# A nanobody against the helical face of a hemerythrin-like protein

A tryptophan, the only one in the target sequence, marked this binding site. It lay on a helix among leucines, serines and a threonine, with charged residues farther out. The target was a hemerythrin-like domain-containing protein from an unclassified Motiliproteus, and the binder was a nanobody of 117 residues. All structures here were computed, and every statement about binding came from a prediction, not a measurement.

Target sequence: MRPLKLTPLLQLNIRVIDDQHQQLIDMINQTQDILNHQEDPVALVQILNQLRELTILHFTTEELLMKKYAYPDLKNHKSQHDISAQKTFDFDGAALMDDPSAAHSLLSLLRSWLLTHISEDAEMAKFLREKGAE

Starting nanobody: QVQLVESGGGLVQAGGSLRLSCAASGIIFDILQMAWYRQDPGKQRALVARIFLFGRTKYDDSVKGRFTISRDNAKNTVHLQMNSLKPEDTAVYYCNARDLEDGEEYWGQGTQVTVSS

Residues were numbered sequentially along each chain, without an antibody numbering scheme. In the starting model, the nanobody's CDR2 loop laid Phe54 against the target's Trp113 and set Phe52 and Leu53 along the same helix. Each candidate carried one mutation and was compared with the parent sequence, the best design up to that point.

## The CDR1 and CDR3 edges

The first candidate carried Gln33→Glu in CDR1, and predicted binding was improved. The glutamine had only grazed the target's Ser119, whereas the glutamate formed a hydrogen bond to it. The two side chains are nearly the same size, but a carboxylate is a stronger acceptor than an amide, which probably suited the serine hydroxyl. Glu33 became part of the parent sequence.

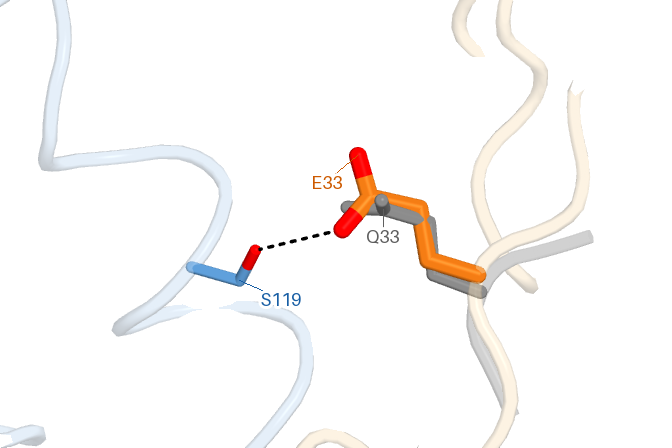
Gln33→Glu beside Ser119, with the old side chain in gray, the new one in orange and target residues in blue. Only one of the repeated predictions is pictured each time, with dashes for its possible hydrogen bonds; the discussion ignores those that don't recur across predictions.

Asp102→Glu, in CDR3, was predicted to boost binding. The aspartate had made marginal contact with the target's Leu9, while the glutamate formed a salt bridge with its Arg2, plausibly because an extra methylene carried the charge farther.

Contacts shifted elsewhere too. The nanobody's Phe54 settled against the target's Ser112 and Thr116, and Arg56 gained a hydrogen bond to Gln80. Meanwhile Ile31 drew away from Ser112, and Leu53 from both Ser112 and Thr116. The benefit therefore could not be assigned to the salt bridge alone. Glu102 was carried forward.

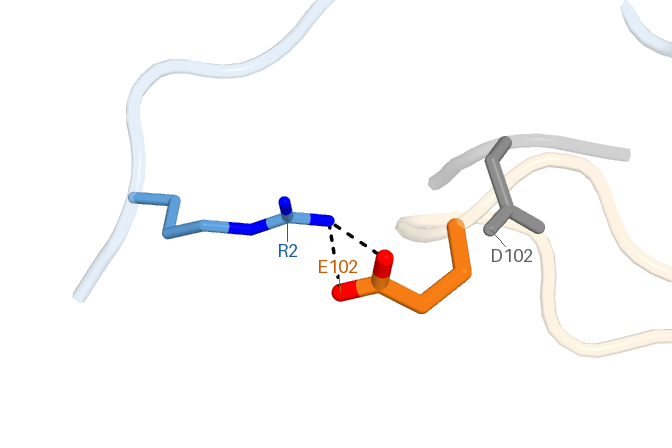
Asp102→Glu near the target's Arg2, with the old binder laid onto the new pose.

## The target's leucine patch and the CDR2 face

Leu100→Thr, also in CDR3, was predicted to be severely damaging. The leucine had nestled against the target's Leu10 and Leu115, and with threonine the nanobody could no longer be placed reliably on the target. Threonine is shorter and partly polar, so it was probably a poor partner for this greasy patch. The parent sequence kept Leu100.

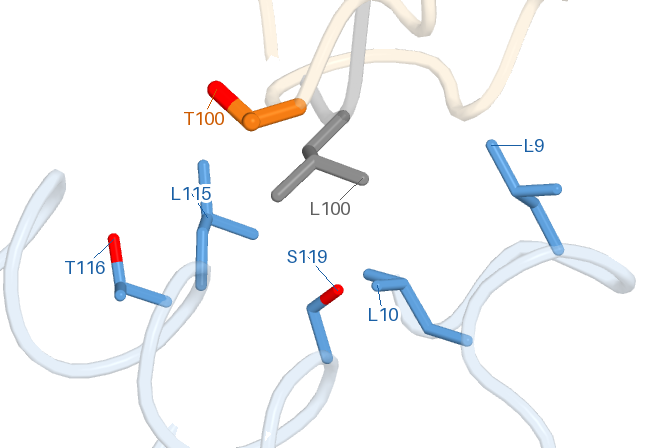
Leu100→Thr laid onto the earlier design's pose, with the target's Leu9, Leu10, Leu115, Thr116 and Ser119.

With Phe52→Gly in CDR2, predicted affinity was lower. The phenyl ring had rested on the target's Ser119 and Glu120, and glycine made no lasting contact in its place. Even polar residues offer carbon atoms for a ring to cover, and exposing that surface likely accounted for the loss. The mutation was dropped.

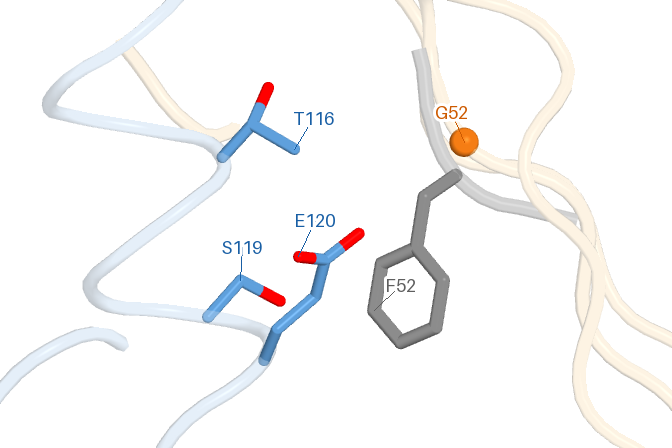
Phe52→Gly with the target's Thr116, Ser119 and Glu120.

Phe54→Tyr, farther along CDR2, was predicted to weaken binding. Phenylalanine had fitted against the target's Leu109, Ser112, Trp113 and Thr116, but tyrosine only brushed these residues. Its hydroxyl adds length and needs water or a hydrogen-bonding partner, which may have kept the ring from seating closely. Phe54 stayed.

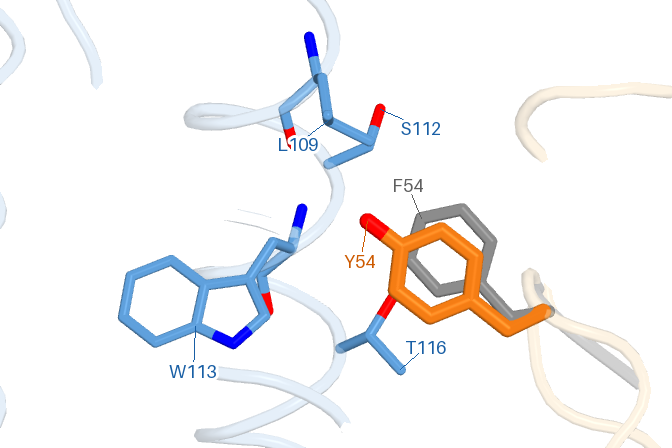
Phe54→Tyr among the target's Leu109, Ser112, Trp113 and Thr116.

The next candidate carried Arg56→Tyr in CDR2, and predicted binding was sharply reduced. Arginine had lain against the target's Gln80 and Glu120, forming a hydrogen bond with the former and a salt bridge with the latter. Tyrosine still lay against both but made neither polar interaction. Covering this surface thus seemed insufficient without the charge and donor groups of arginine, which was retained.

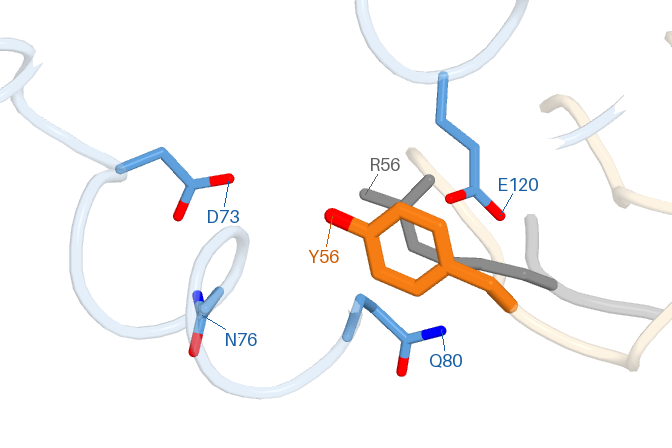
Arg56→Tyr with the target's Asp73, Asn76, Gln80 and Glu120.

Phe54→Ile was predicted to be tolerated, scarcely differing from the parent sequence. Of the target residues that the ring had contacted, the smaller isoleucine kept Thr116 and gave up Leu109, Ser112 and Trp113. However, the nanobody's Phe52 gained contact with Thr116, and its Leu53 with Leu115, which may have compensated. Taken with tyrosine, this suggested that a fully nonpolar side chain mattered more here than an aromatic one. With no gain on offer, Phe54 remained.

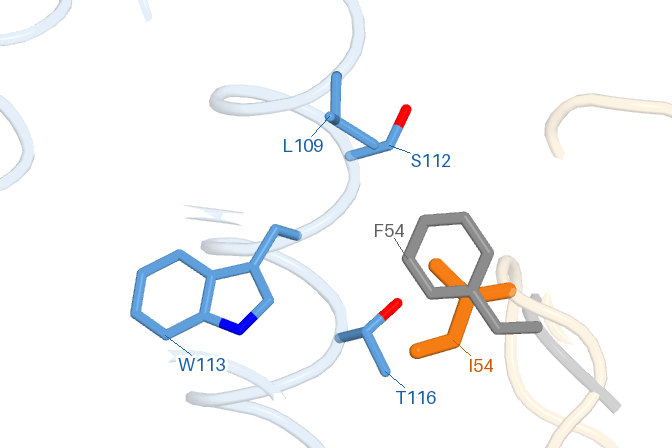
Phe54→Ile among the target's Leu109, Ser112, Trp113 and Thr116.

## CDR3 opposite Leu10 and Leu115

Leu100→Val was predicted to diminish binding greatly. Where leucine had bridged the target's Leu10 and Leu115, valine left the complex without a dependable binding geometry. Valine is entirely nonpolar, so polarity alone could not explain the earlier threonine result. Both residues are short and branch at the β-carbon, which pointed to reach and shape as the likelier problem. The candidate was set aside.

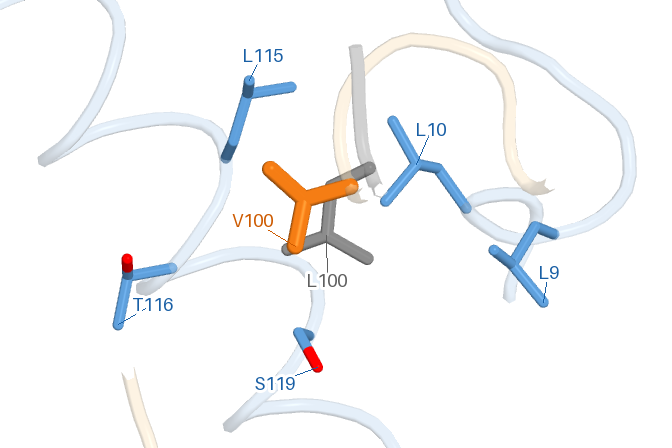
Leu100→Val laid onto the earlier design's pose, with the target's Leu9, Leu10, Leu115, Thr116 and Ser119.

For Leu100→Phe, predicted affinity was far lower. Again the modelled placement was too uncertain to show what replaced the contacts with the target's Leu10 and Leu115. Phenylalanine has ample reach and hydrophobicity, but its rigid ring may have been too bulky or too flat. The patch appeared to select a particular shape, and Leu100 was kept.

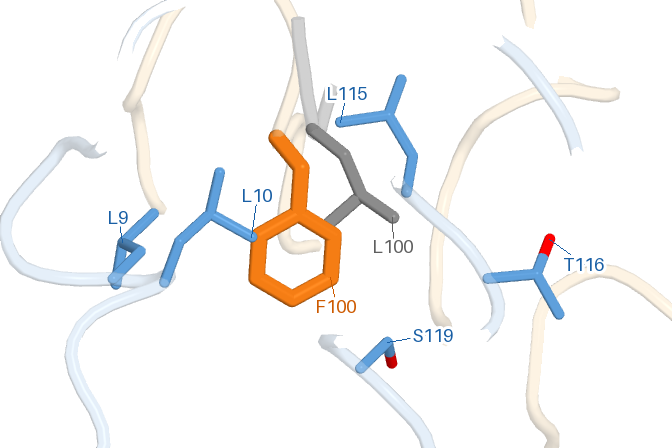
Leu100→Phe with the target's Leu9, Leu10, Leu115, Thr116 and Ser119.

## CDR1 and the surface around Ser119

Ile31→Lys, in CDR1, was predicted to be advantageous. Neither the isoleucine in the parent sequence nor the new lysine held a consistent contact with the target, so the contacts did not explain the result. Lysine generally suits a water-exposed position better than isoleucine, though that was only a possible reason. Lys31 joined Glu33 and Glu102 in the parent sequence from which the following candidates were made.

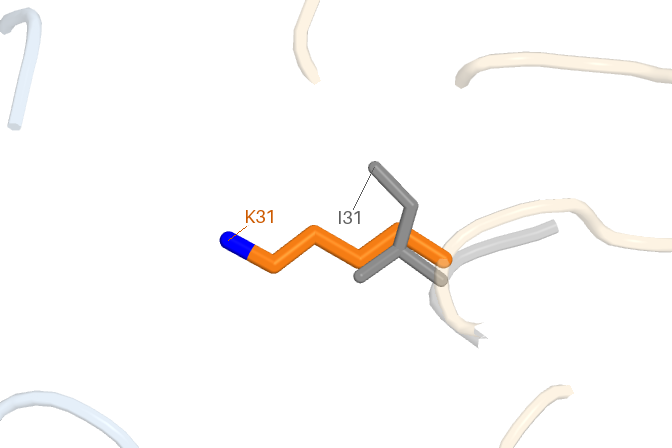
Ile31→Lys, with no target residue close enough to be drawn.

Phe52→Met was predicted to weaken binding substantially. The ring had spanned the target's Ser119 and Glu120, while methionine reached only Glu120. The nanobody's Phe54 also lost its contact with Trp113. A narrow, flexible chain probably covered this surface less well than a ring, and it may have let the neighbouring part of CDR2 shift. Methionine was not adopted.

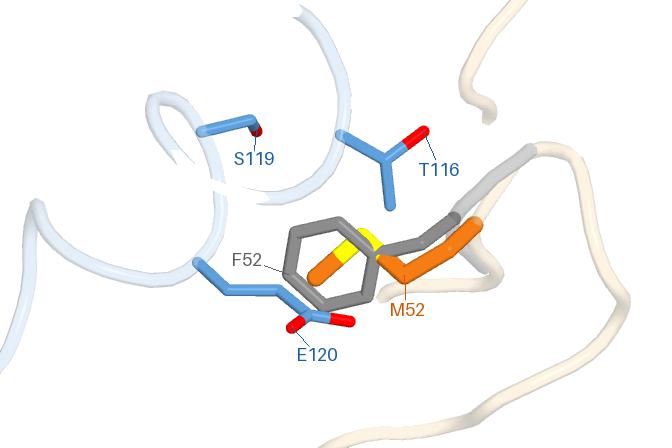
Phe52→Met with the target's Thr116, Ser119 and Glu120.

Leu100→Val was tried again, now alongside Lys31, and predicted binding was greatly reduced. This time the model showed valine touching the target's Leu10 but missing Leu115, whereas leucine had met both. That supported the inference that a side chain one carbon shorter could not span the patch. The parent sequence stood.

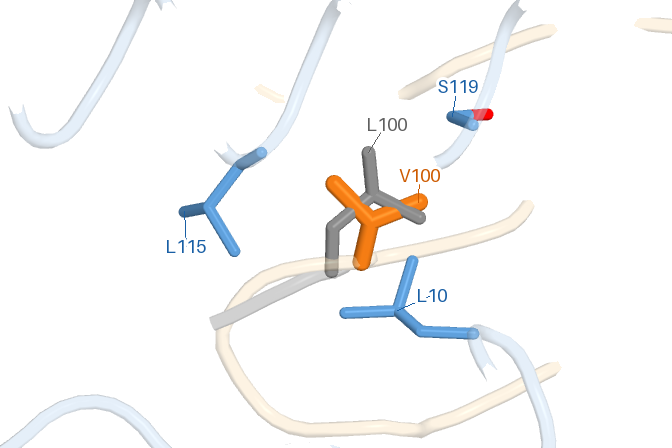
Leu100→Val with the target's Leu10, Leu115 and Ser119.

Leu53→Tyr, between the phenylalanines of CDR2, was predicted to be highly damaging. Old and new side chains alike only skimmed the target's Ser112 and Thr116, so the visible differences lay elsewhere. The nanobody's Phe54 lost contact with Trp113 and its Arg56 no longer lay closely against Glu120, while its Arg98 and Glu105 came to rest on the target's Leu9. The larger ring may have tilted the nanobody, trading useful CDR2 contacts for poorer ones. Leu53 was retained.

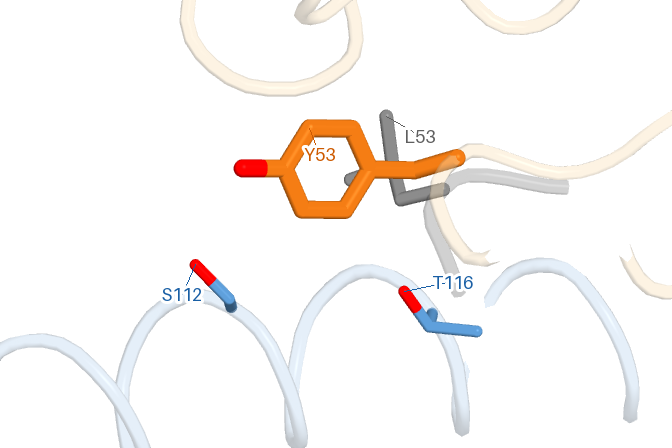
Leu53→Tyr beside the target's Ser112 and Thr116.

With Glu33→His in CDR1, predicted affinity was much lower. Histidine gave up the hydrogen bond to the target's Ser119 and leaned on Thr116 instead. The nanobody's Phe54 regained contact with Leu109, but this did not make up the difference. Since glutamate had outperformed both glutamine and histidine, a carboxylate able to accept the serine's hydrogen bond seemed to be the useful feature. Glu33 stayed.

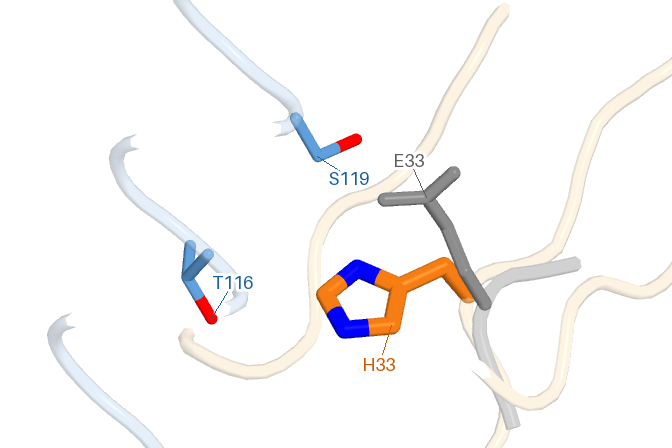
Glu33→His with the target's Thr116 and Ser119.

## CDR2 from Trp113 to Glu123

Phe54→Tyr, repeated in the Lys31 background, was predicted to diminish binding. Here phenylalanine had sat against the target's Ser112, Trp113 and Thr116. Tyrosine made only glancing contact with Ser112 and Thr116 and missed the tryptophan. As before, the hydroxyl appeared to hinder a close fit, and the mutation was discarded.

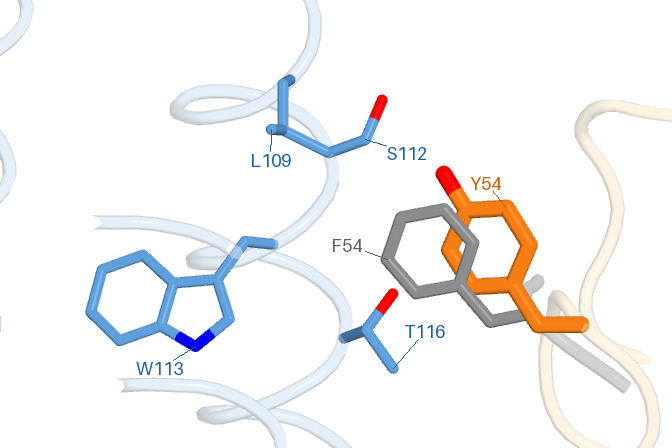
Phe54→Tyr with the target's Leu109, Ser112, Trp113 and Thr116.

After Phe52→Leu, predicted binding was strongly reduced. Like methionine, leucine kept contact with the target's Glu120 and lost Ser119. Every replacement tried here gave up Ser119, suggesting that the breadth of the ring was needed to cover it. The contacts did not explain why glycine, tested in an earlier parent sequence, had cost less than either aliphatic residue. Phe52 was kept.

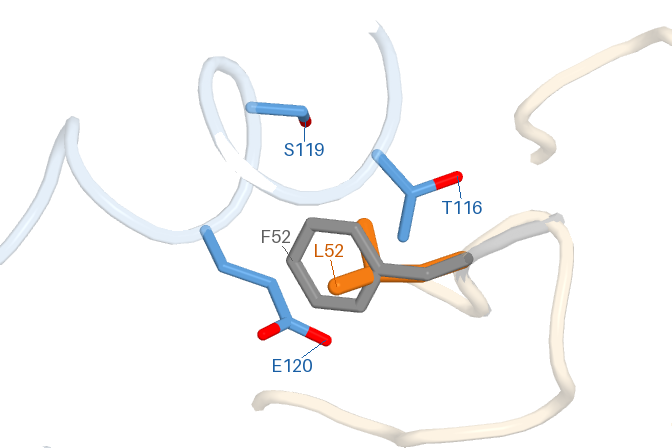
Phe52→Leu with the target's Thr116, Ser119 and Glu120.

Lys58→Leu, at the end of CDR2, left predicted binding essentially unchanged. Lysine had both lain against the target's Glu123 and formed a salt bridge with it. Leucine preserved the contact without the charge, and the nanobody's Arg98 picked up the target's Leu9. An exposed salt bridge competes with water and often contributes little, which may have been the case here. The parent sequence retained Lys58.

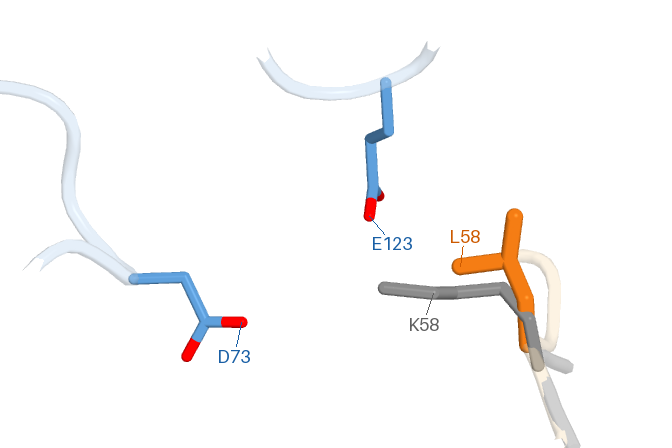
Lys58→Leu with the target's Asp73 and Glu123.

## The whole interface

The best design overall combined Ile31→Lys, Gln33→Glu and Asp102→Glu. Its predicted affinity was much higher than that of the starting nanobody, and its interface was modelled with confidence.

Final nanobody: QVQLVESGGGLVQAGGSLRLSCAASGIIFDKLEMAWYRQDPGKQRALVARIFLFGRTKYDDSVKGRFTISRDNAKNTVHLQMNSLKPEDTAVYYCNARDLEEGEEYWGQGTQVTVSS

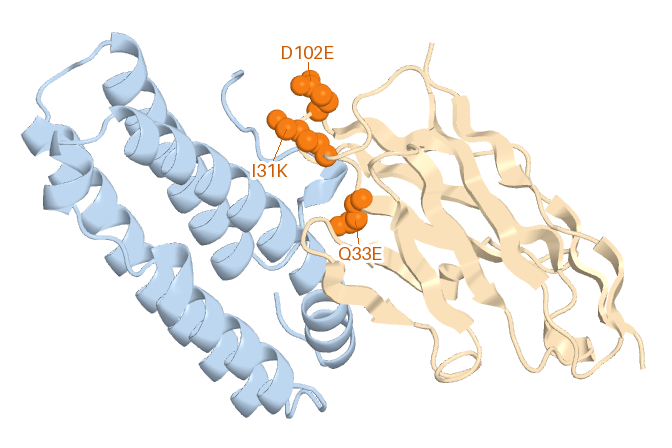
The final complex, with the target in pale blue, the nanobody in pale orange and the side chains that differ from the start as orange spheres.

The predictions favored a close nonpolar fit along the target helix, supported by well-placed charges. Nanobody position 100 called for leucine against the target's Leu10 and Leu115, and position 52 for phenylalanine across Ser119 and Glu120. Position 54, facing Ser112, Trp113 and Thr116, accepted either phenylalanine or isoleucine.

Among the polar contacts, the predictions favored glutamate at nanobody position 33 for the hydrogen bond to the target's Ser119, and arginine at 56 for Gln80 and Glu120. The nanobody's Glu101 formed a salt bridge with Arg111 and lay against Leu115, although it was never varied. At the margins, position 58 took lysine or leucine, and lysine was preferred to isoleucine at 31. Glutamate was preferred to aspartate at 102, though its salt bridge to the target's Arg2 was not seen in the final model.

The changes to avoid, by these predictions, were shorter or bulkier residues at nanobody position 100, loss of the ring at 52, histidine at 33, and tyrosine at 53, 54 or 56.